Side-chain substitutions in a nanobody designed against an Rrf2 family regulator

The target was an Rrf2 family transcriptional regulator from a candidate division Zixibacteria bacterium.

Target sequence: MQISRKADYALRAITFLVNQPENKRSSISEIAESEGIPRDFLAKILKELCRTGFLKSFQGVTGGYQLAKDKSQISFLNVIEAMQGEVKVNMCVDDNGGCQCNHRISCTMLPFWKKIQKNVVRDLSEVTFDDPKFIRK

Starting nanobody, numbered sequentially: QVQLVESGGGLVQPGGSLRLSCVDSRSDVEVLRKNWYRQAPGKERELVAALGKYGKTKYADSVKGRFTISRDNAKNTVYLQMRDLKPEDTAVYYCNLLPRRPGLIPPWGQGTQVTVSS

Here is the predicted structure of the unmutated complex.
Amino acid sequence: MQISRKADYALRAITFLVNQPENKRSSISEIAESEGIPRDFLAKILKELCRTGFLKSFQGVTGGYQLAKDKSQISFLNVIEAMQGEVKVNMCVDDNGGCQCNHRISCTMLPFWKKIQKNVVRDLSEVTFDDPKFIRK
Amino acid sequence: QVQLVESGGGLVQPGGSLRLSCVDSRSDVEVLRKNWYRQAPGKERELVAALGKYGKTKYADSVKGRFTISRDNAKNTVYLQMRDLKPEDTAVYYCNLLPRRPGLIPPWGQGTQVTVSS
């Protein structure tokens, strides 16, 4: 499993917004400069974050982006899966028939992979943006 | 339709107890965390307690040791057991969900009023 660049940048953008005053509208330039994200790629990411309901956007000179949800309602798992799809540690845990190569061998390994998969999903779901560790210094 | 129904509020004396309930009628959505919030008059809504899918709990410092969040999965219900209630706990209490797929987050319910007065 690999966290894509898109998902990584999305996590950075949300972390930036969590650290802003509640009613501030942050421009794409401000986010890009603060988080070291290429502007064109960030524009795509912010549009997707709006489409999936994490952000809301405002038009015009005084426009920008804000969180659309309380920070306690957003997890790392939510953001990663919105950007790259369902988290899978390997093909064996994919419900779409990933473990069809050899059921004798797959049966002995599959319980091990399912346990790892469950733990990864659990850990990602338990990191939410209301954690005080996200408050920047 | 996704609906959150809070109940169990009321008027109670300081030091008293209440148990709030939140029923989620939705059975088709994987829920990662259930939250209780409160909003006192003139204040922002604040997180009071949370219960993760895997049992992790979180409490606001102001209620730690006095409030307990729990669930009954068979009834799709999350509870907030409130003990040693104080006038500062007076607020409308709301529940909310953190679904795995956040595109269909339910709107806030009406909440349930808790009033602590001598």

All structures and binding outcomes here are computer predictions, not measurements.

The first candidate, Pro106Asp in CDR3, scored above the starting design. The start had no reliable binding pose, whereas Asp106 formed a salt bridge with target Lys69, a charge pairing that may have helped settle the nanobody. This candidate became the reference.

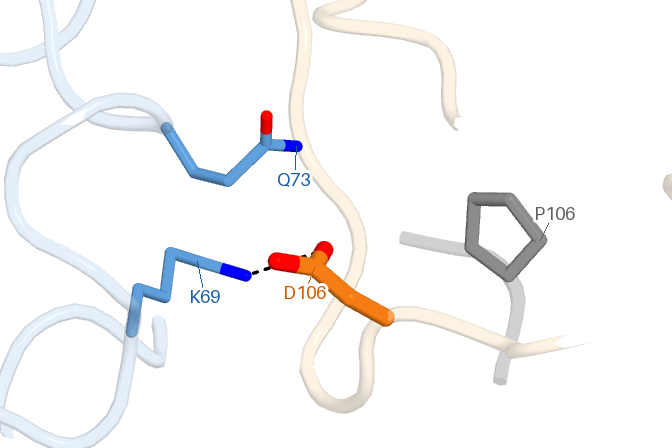
Pro106Asp near target Lys69 and Gln73, with the old side chain gray, the new one orange and target residues blue. Throughout, dashed lines are the polar contacts of just the one model drawn; only those that persist from model to model count as bonds in the text.

Pro99Glu/Arg100Lys in CDR3 scored far below the reference. Both original residues had hydrogen-bonded through their backbones to target Asn78, and Arg100 had also lain against target Leu77 and Val121 and paired with Glu81. No convincing pose remained, although lysine kept the positive charge. Either substitution could have been responsible.

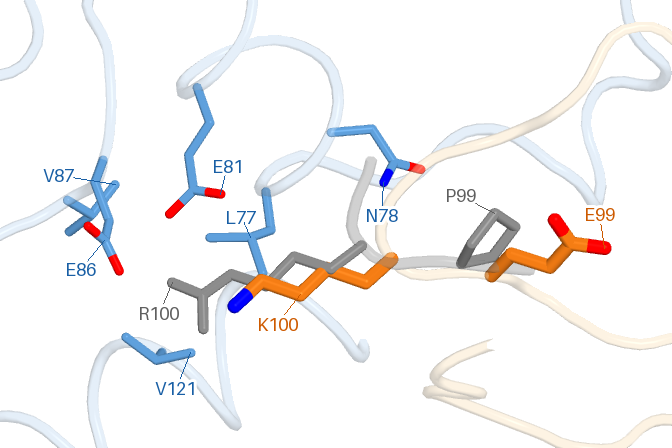
Pro99Glu/Arg100Lys with target Leu77, Asn78, Glu81 and Val121.

Leu32Lys/Leu104Ala was predicted to be strongly deleterious. Leu32 in CDR1 had rested on target Leu77 and Ser125, and Leu104 in CDR3 on target Thr52. Charging one leucine and shortening the other left the pose uncertain, perhaps through lost nonpolar packing.

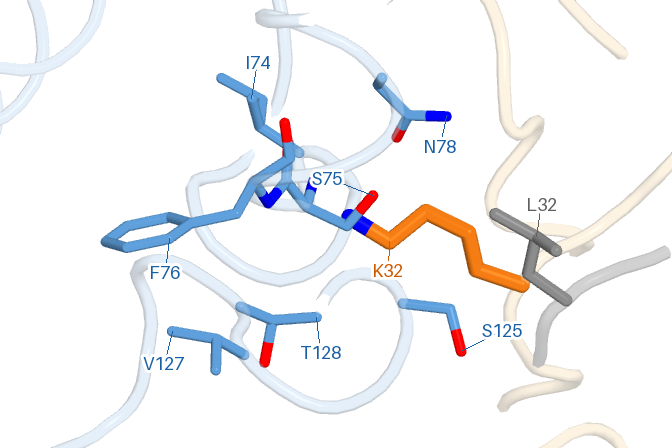
Leu32Lys overlaid on the earlier pose, near target Ser75, Asn78 and Ser125.

Pro99Leu/Leu104Arg scored above the reference. Leu99 kept the backbone hydrogen bond to target Asn78, while Arg104 traded packing on target Thr52 for hydrogen bonds to the backbone of Cys50 and Arg51. Arginine is a long hydrogen-bond donor, well suited to carbonyls near a helix end. Binder Pro102 and Asp106 gained packing on target Lys69 and Gln73, respectively, and binder Tyr37 lost its bond to Gln73. Neither substitution could be credited alone, and both entered the new reference.

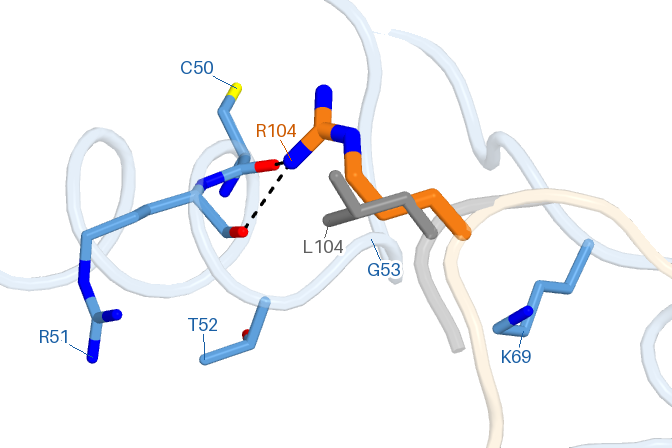
Leu104Arg beside target Cys50, Arg51 and Thr52.

Leu32Asn scored far below the reference. Asparagine is close to leucine in size but polar, and the model could no longer place the nanobody reliably. This suggested that the patch at target Leu77 and Ser125 needed a hydrophobic partner.

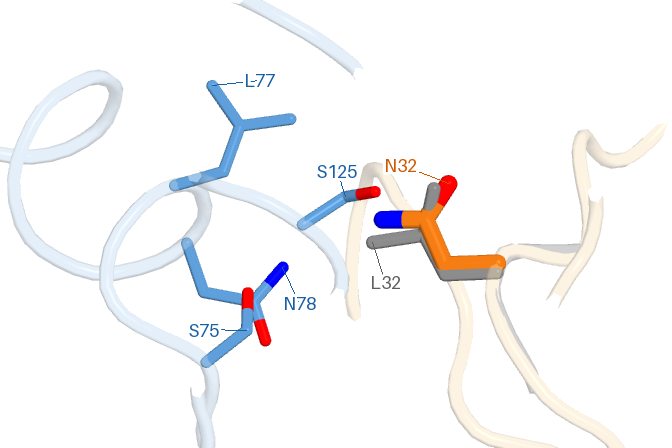
Leu32Asn with target Leu77 and Ser125.

Asp106Gly was predicted to be deleterious. Glycine made no lasting contact in place of the salt bridge to target Lys69 and the packing on Gln73. Binder Pro102 and Gly103 also let go of Lys69, and Arg104 of target Cys50, though binder Asn96 gained a bond to Gln73. The aspartate appeared to steady this stretch of CDR3.

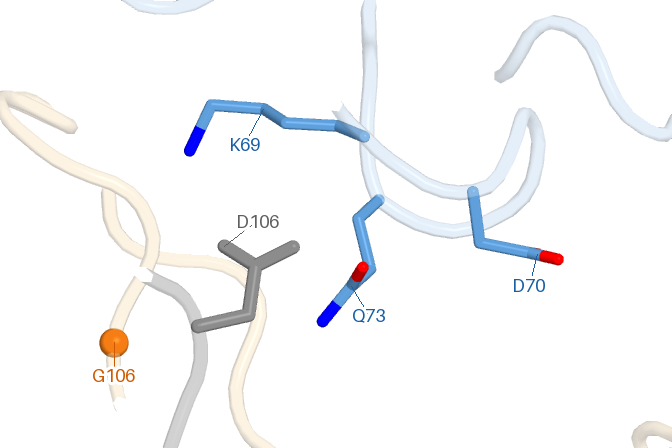
Asp106Gly near target Lys69, Asp70 and Gln73.

Lys56Ser/Asp106Pro scored below the reference. In CDR2, Ser56 hydrogen-bonded to target Glu126, which the lysine had packed against. Pro106 held no stable contact, and binder Arg104 lost both bonds to the target backbone. Binder Lys58 switched from target Asp130 to Asp131, and Tyr37 met target Ser72. Losing the salt bridge to target Lys69 was a plausible cause, as with glycine, but the serine's share was unknown.

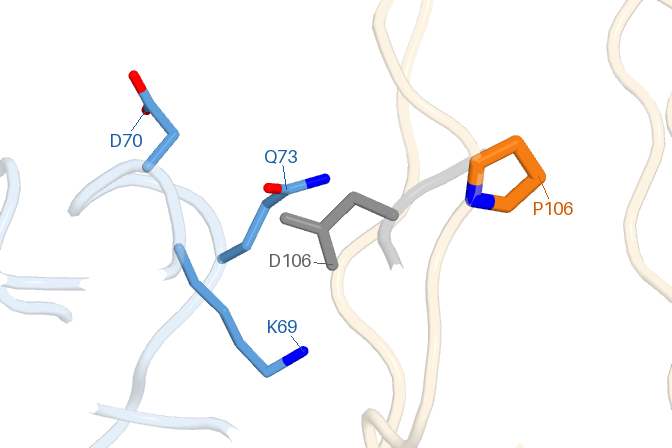
Asp106Pro near target Lys69, Asp70 and Gln73.

For Arg33Asp in CDR1, the prediction was strongly deleterious. Arg33 had tied together three target sites, with hydrogen bonds to the Ser72 backbone and Thr128 and a salt bridge to Asp130. Aspartate offered no side-chain donors and probably repelled Asp130, and no dependable pose emerged.

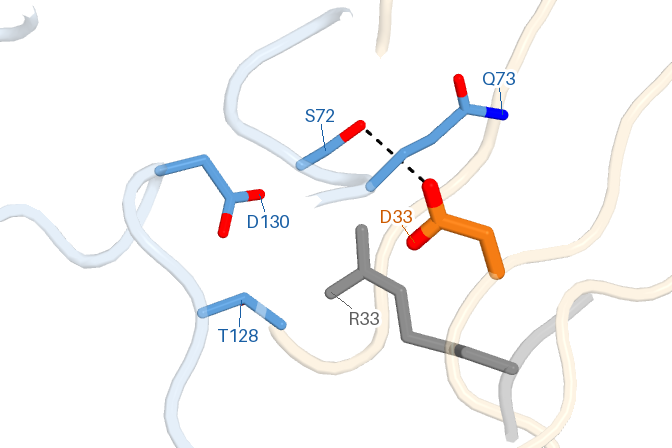
Arg33Asp with target Ser72, Thr128 and Asp130.

Lys58Glu in CDR2 scored below the reference. The salt bridge to target Asp130 disappeared and glutamate found no steady partner, as expected for an acid facing target Asp130 and Asp131. Binder Arg104 also lost its bond to target Cys50, while Tyr54 picked up target Lys118. The pose survived, suggesting a supporting role for Lys58.

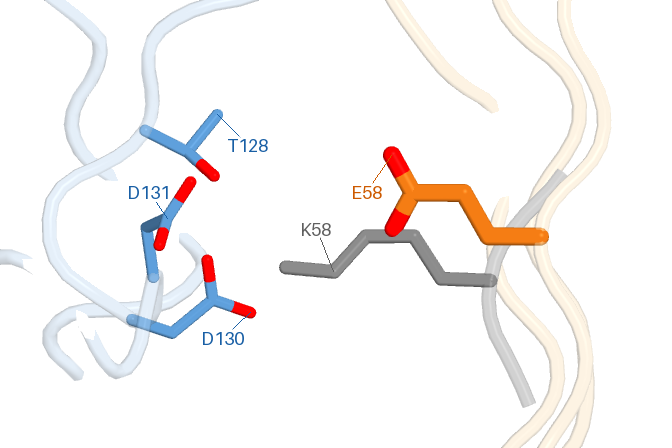
Lys58Glu near target Thr128, Asp130 and Asp131.

Leu32Tyr/Arg33Gln scored far below the reference. It put a bulky ring where leucine had fitted against target Leu77 and Ser125, and a neutral amide where arginine had paired with target Asp130. Either could explain why the pose became unreliable.

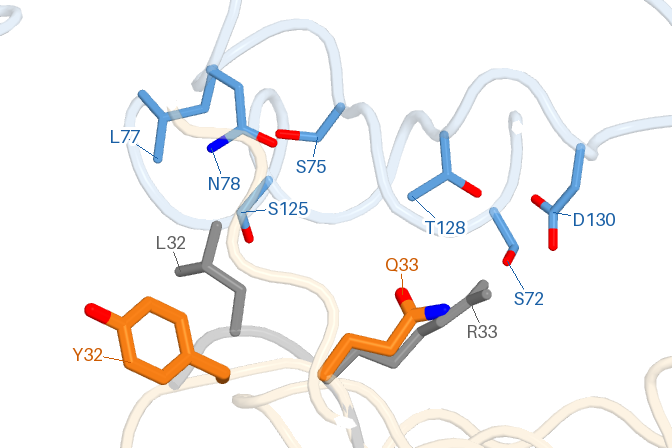
Leu32Tyr/Arg33Gln superimposed on the earlier pose, with target Leu77, Ser125, Thr128 and Asp130.

Leu32Val/Leu98Ile was predicted to be highly deleterious. Leu98 in CDR3 had lain against target Gln73, and Leu32 against target Leu77 and Ser125. Both replacements were hydrophobic, yet no credible pose remained. Their branching next to the backbone may have spoiled the fit at one or both sites.

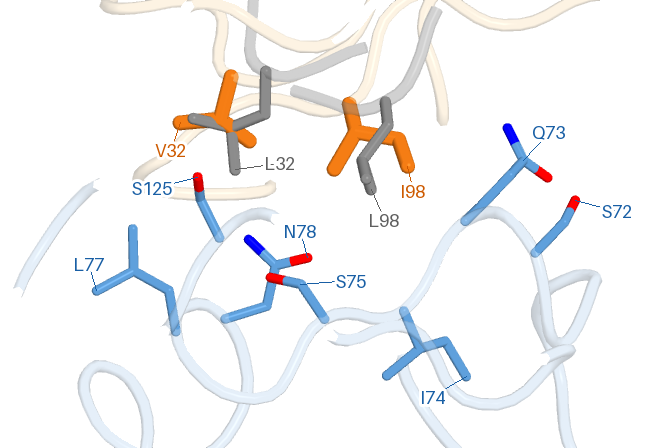
Leu32Val/Leu98Ile with target Gln73, Ser75, Leu77 and Ser125.

Arg100Gly scored far below the reference. Removing the side chain took away the packing on target Leu77 and the salt bridge to Glu81. Glycine could in principle still bond to target Asn78 through its backbone, but the pose was not retained.

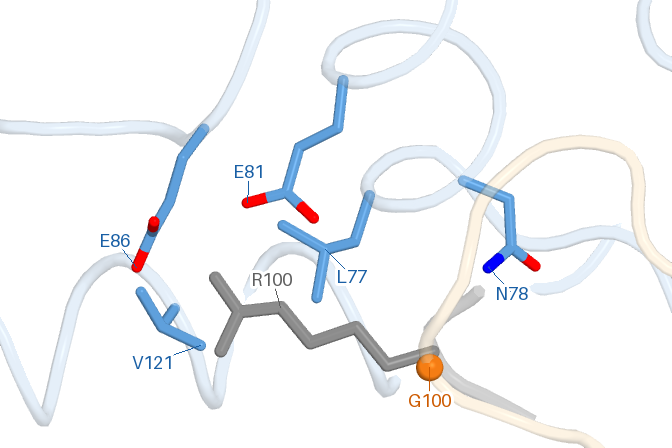
Arg100Gly laid over the earlier pose, near target Leu77, Asn78 and Glu81.

The predicted effect of Arg100Phe was strongly deleterious. An aromatic ring could offer surface to target Leu77 but no charge to Glu81, and the nanobody had no well-defined placement. Bulk alone seemed insufficient.

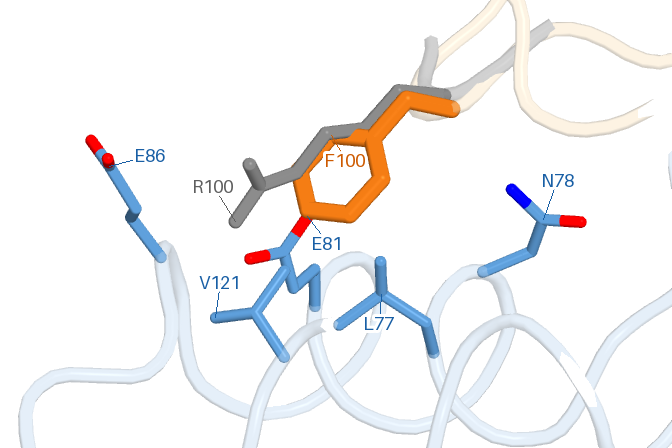
Arg100Phe laid over the earlier pose, near target Leu77, Glu81 and Val121.

Tyr54Ser in CDR2 was predicted to be roughly neutral. Tyrosine had packed against target Arg122, whereas serine only grazed Arg122 and Glu126. Binder Lys56 gained a salt bridge to Glu126 and Tyr37 a bond to target Gln73, while Asp106 lost its packing there. The ring looked dispensable or compensated for, but the reference kept it.

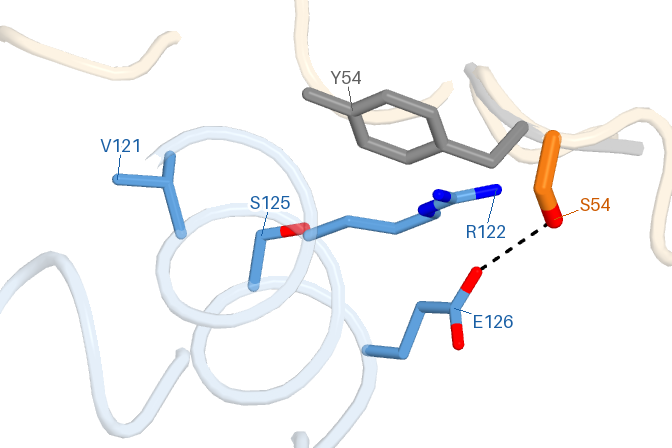
Tyr54Ser beside target Arg122 and Glu126.

Arg100Met scored far below the reference. Methionine resembles arginine's flexible stem and might have covered target Leu77, but it too gave no trustworthy pose. Together with glycine and phenylalanine, it pointed to a need for the charged tip facing target Glu81.

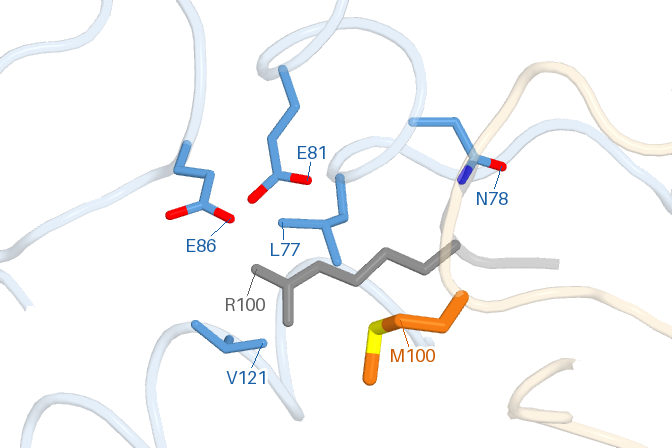
Arg100Met with target Leu77, Asn78 and Glu81.

Arg33Leu was predicted to be strongly deleterious. A pose persisted, but leucine merely brushed target Ser72 and Thr128, without arginine's hydrogen bonds or its salt bridge to Asp130. Binder Pro102 and Arg104 lost contacts with target Lys69, Cys50 and Arg51, while Tyr54 gained target Lys118. Since even an uncharged replacement was costly, arginine's polar network probably mattered in its own right.

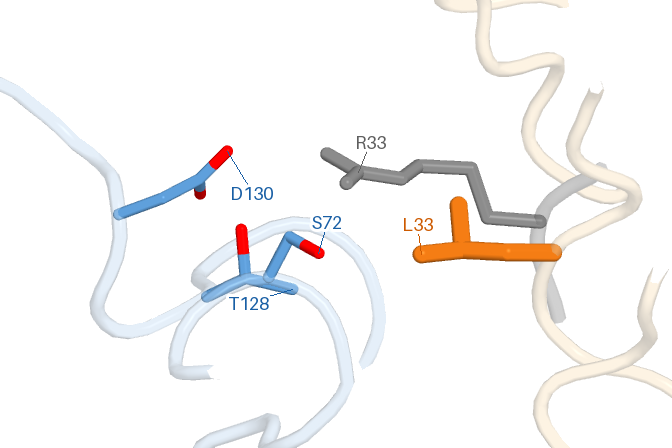
Arg33Leu with target Ser72, Thr128 and Asp130.

Arg104Lys scored about level with the reference, which stayed unchanged. Lysine only skimmed target Cys50, Arg51 and Lys69, and binder Tyr54 gained packing on target Lys118. Arginine's hydrogen bonds to the target backbone therefore seemed unnecessary, at least with another long, basic residue present.

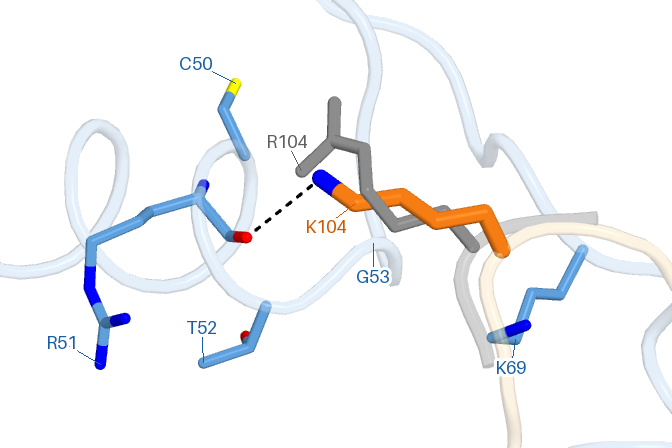
Arg104Lys near target Cys50, Arg51 and Lys69.

Gly103Pro in CDR3 scored far above the reference and was carried forward. Proline kept glycine's backbone hydrogen bond to target Lys69, so its own contacts did not explain the gain. It may have stiffened the loop in a favorable shape. In CDR1, Arg33 added packing on target Thr128, and Asn35 gained hydrogen bonds to the target's Ser72 backbone and Gln73. Binder Pro102, Arg104 and Asp106 each lost a contact, with target Lys69, Cys50 and Gln73, respectively.

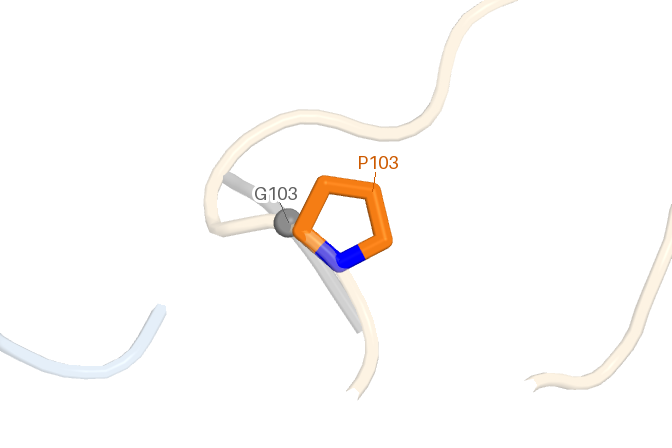
Gly103Pro, with no target residue close enough to be drawn.

The best design overall, Pro99Leu/Gly103Pro/Leu104Arg/Pro106Asp, scored far above the start and had a confidently predicted interface.

Final sequence: QVQLVESGGGLVQPGGSLRLSCVDSRSDVEVLRKNWYRQAPGKERELVAALGKYGKTKYADSVKGRFTISRDNAKNTVYLQMRDLKPEDTAVYYCNLLLRRPPRIDPWGQGTQVTVSS

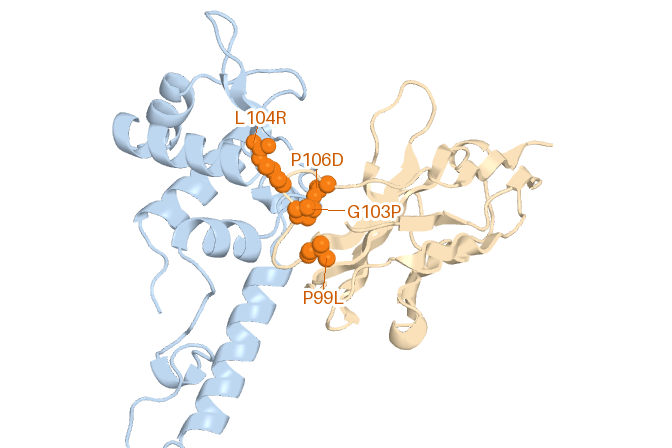
The final complex, with the target pale blue, the binder pale orange and side chains that differ from the start as orange spheres.

The predictions favored three binder anchors: Leu32 against target Leu77 and Ser125, Arg33 bridging target Ser72, Thr128 and Asp130, and Arg100 spanning target Leu77 and Glu81. In support, they favored a positive charge at binder position 58 for target Asp130, an acid at 106 for target Lys69, and a rigid proline at 103. Binder Asn35, Tyr37 and residues 96 to 99 engaged target Ser72, Gln73, Ser75 and Asn78, though none of these binder positions was varied alone. There was more latitude at binder position 54, which tolerated serine, and at 104, which accepted either arginine or lysine. The predictions argued against acids facing target Asp130, uncharged replacements for either anchoring arginine, a polar residue at 32 and removal of the acid at 106. Even conservative substitutions at the anchors, tried only in pairs, came with a large predicted cost.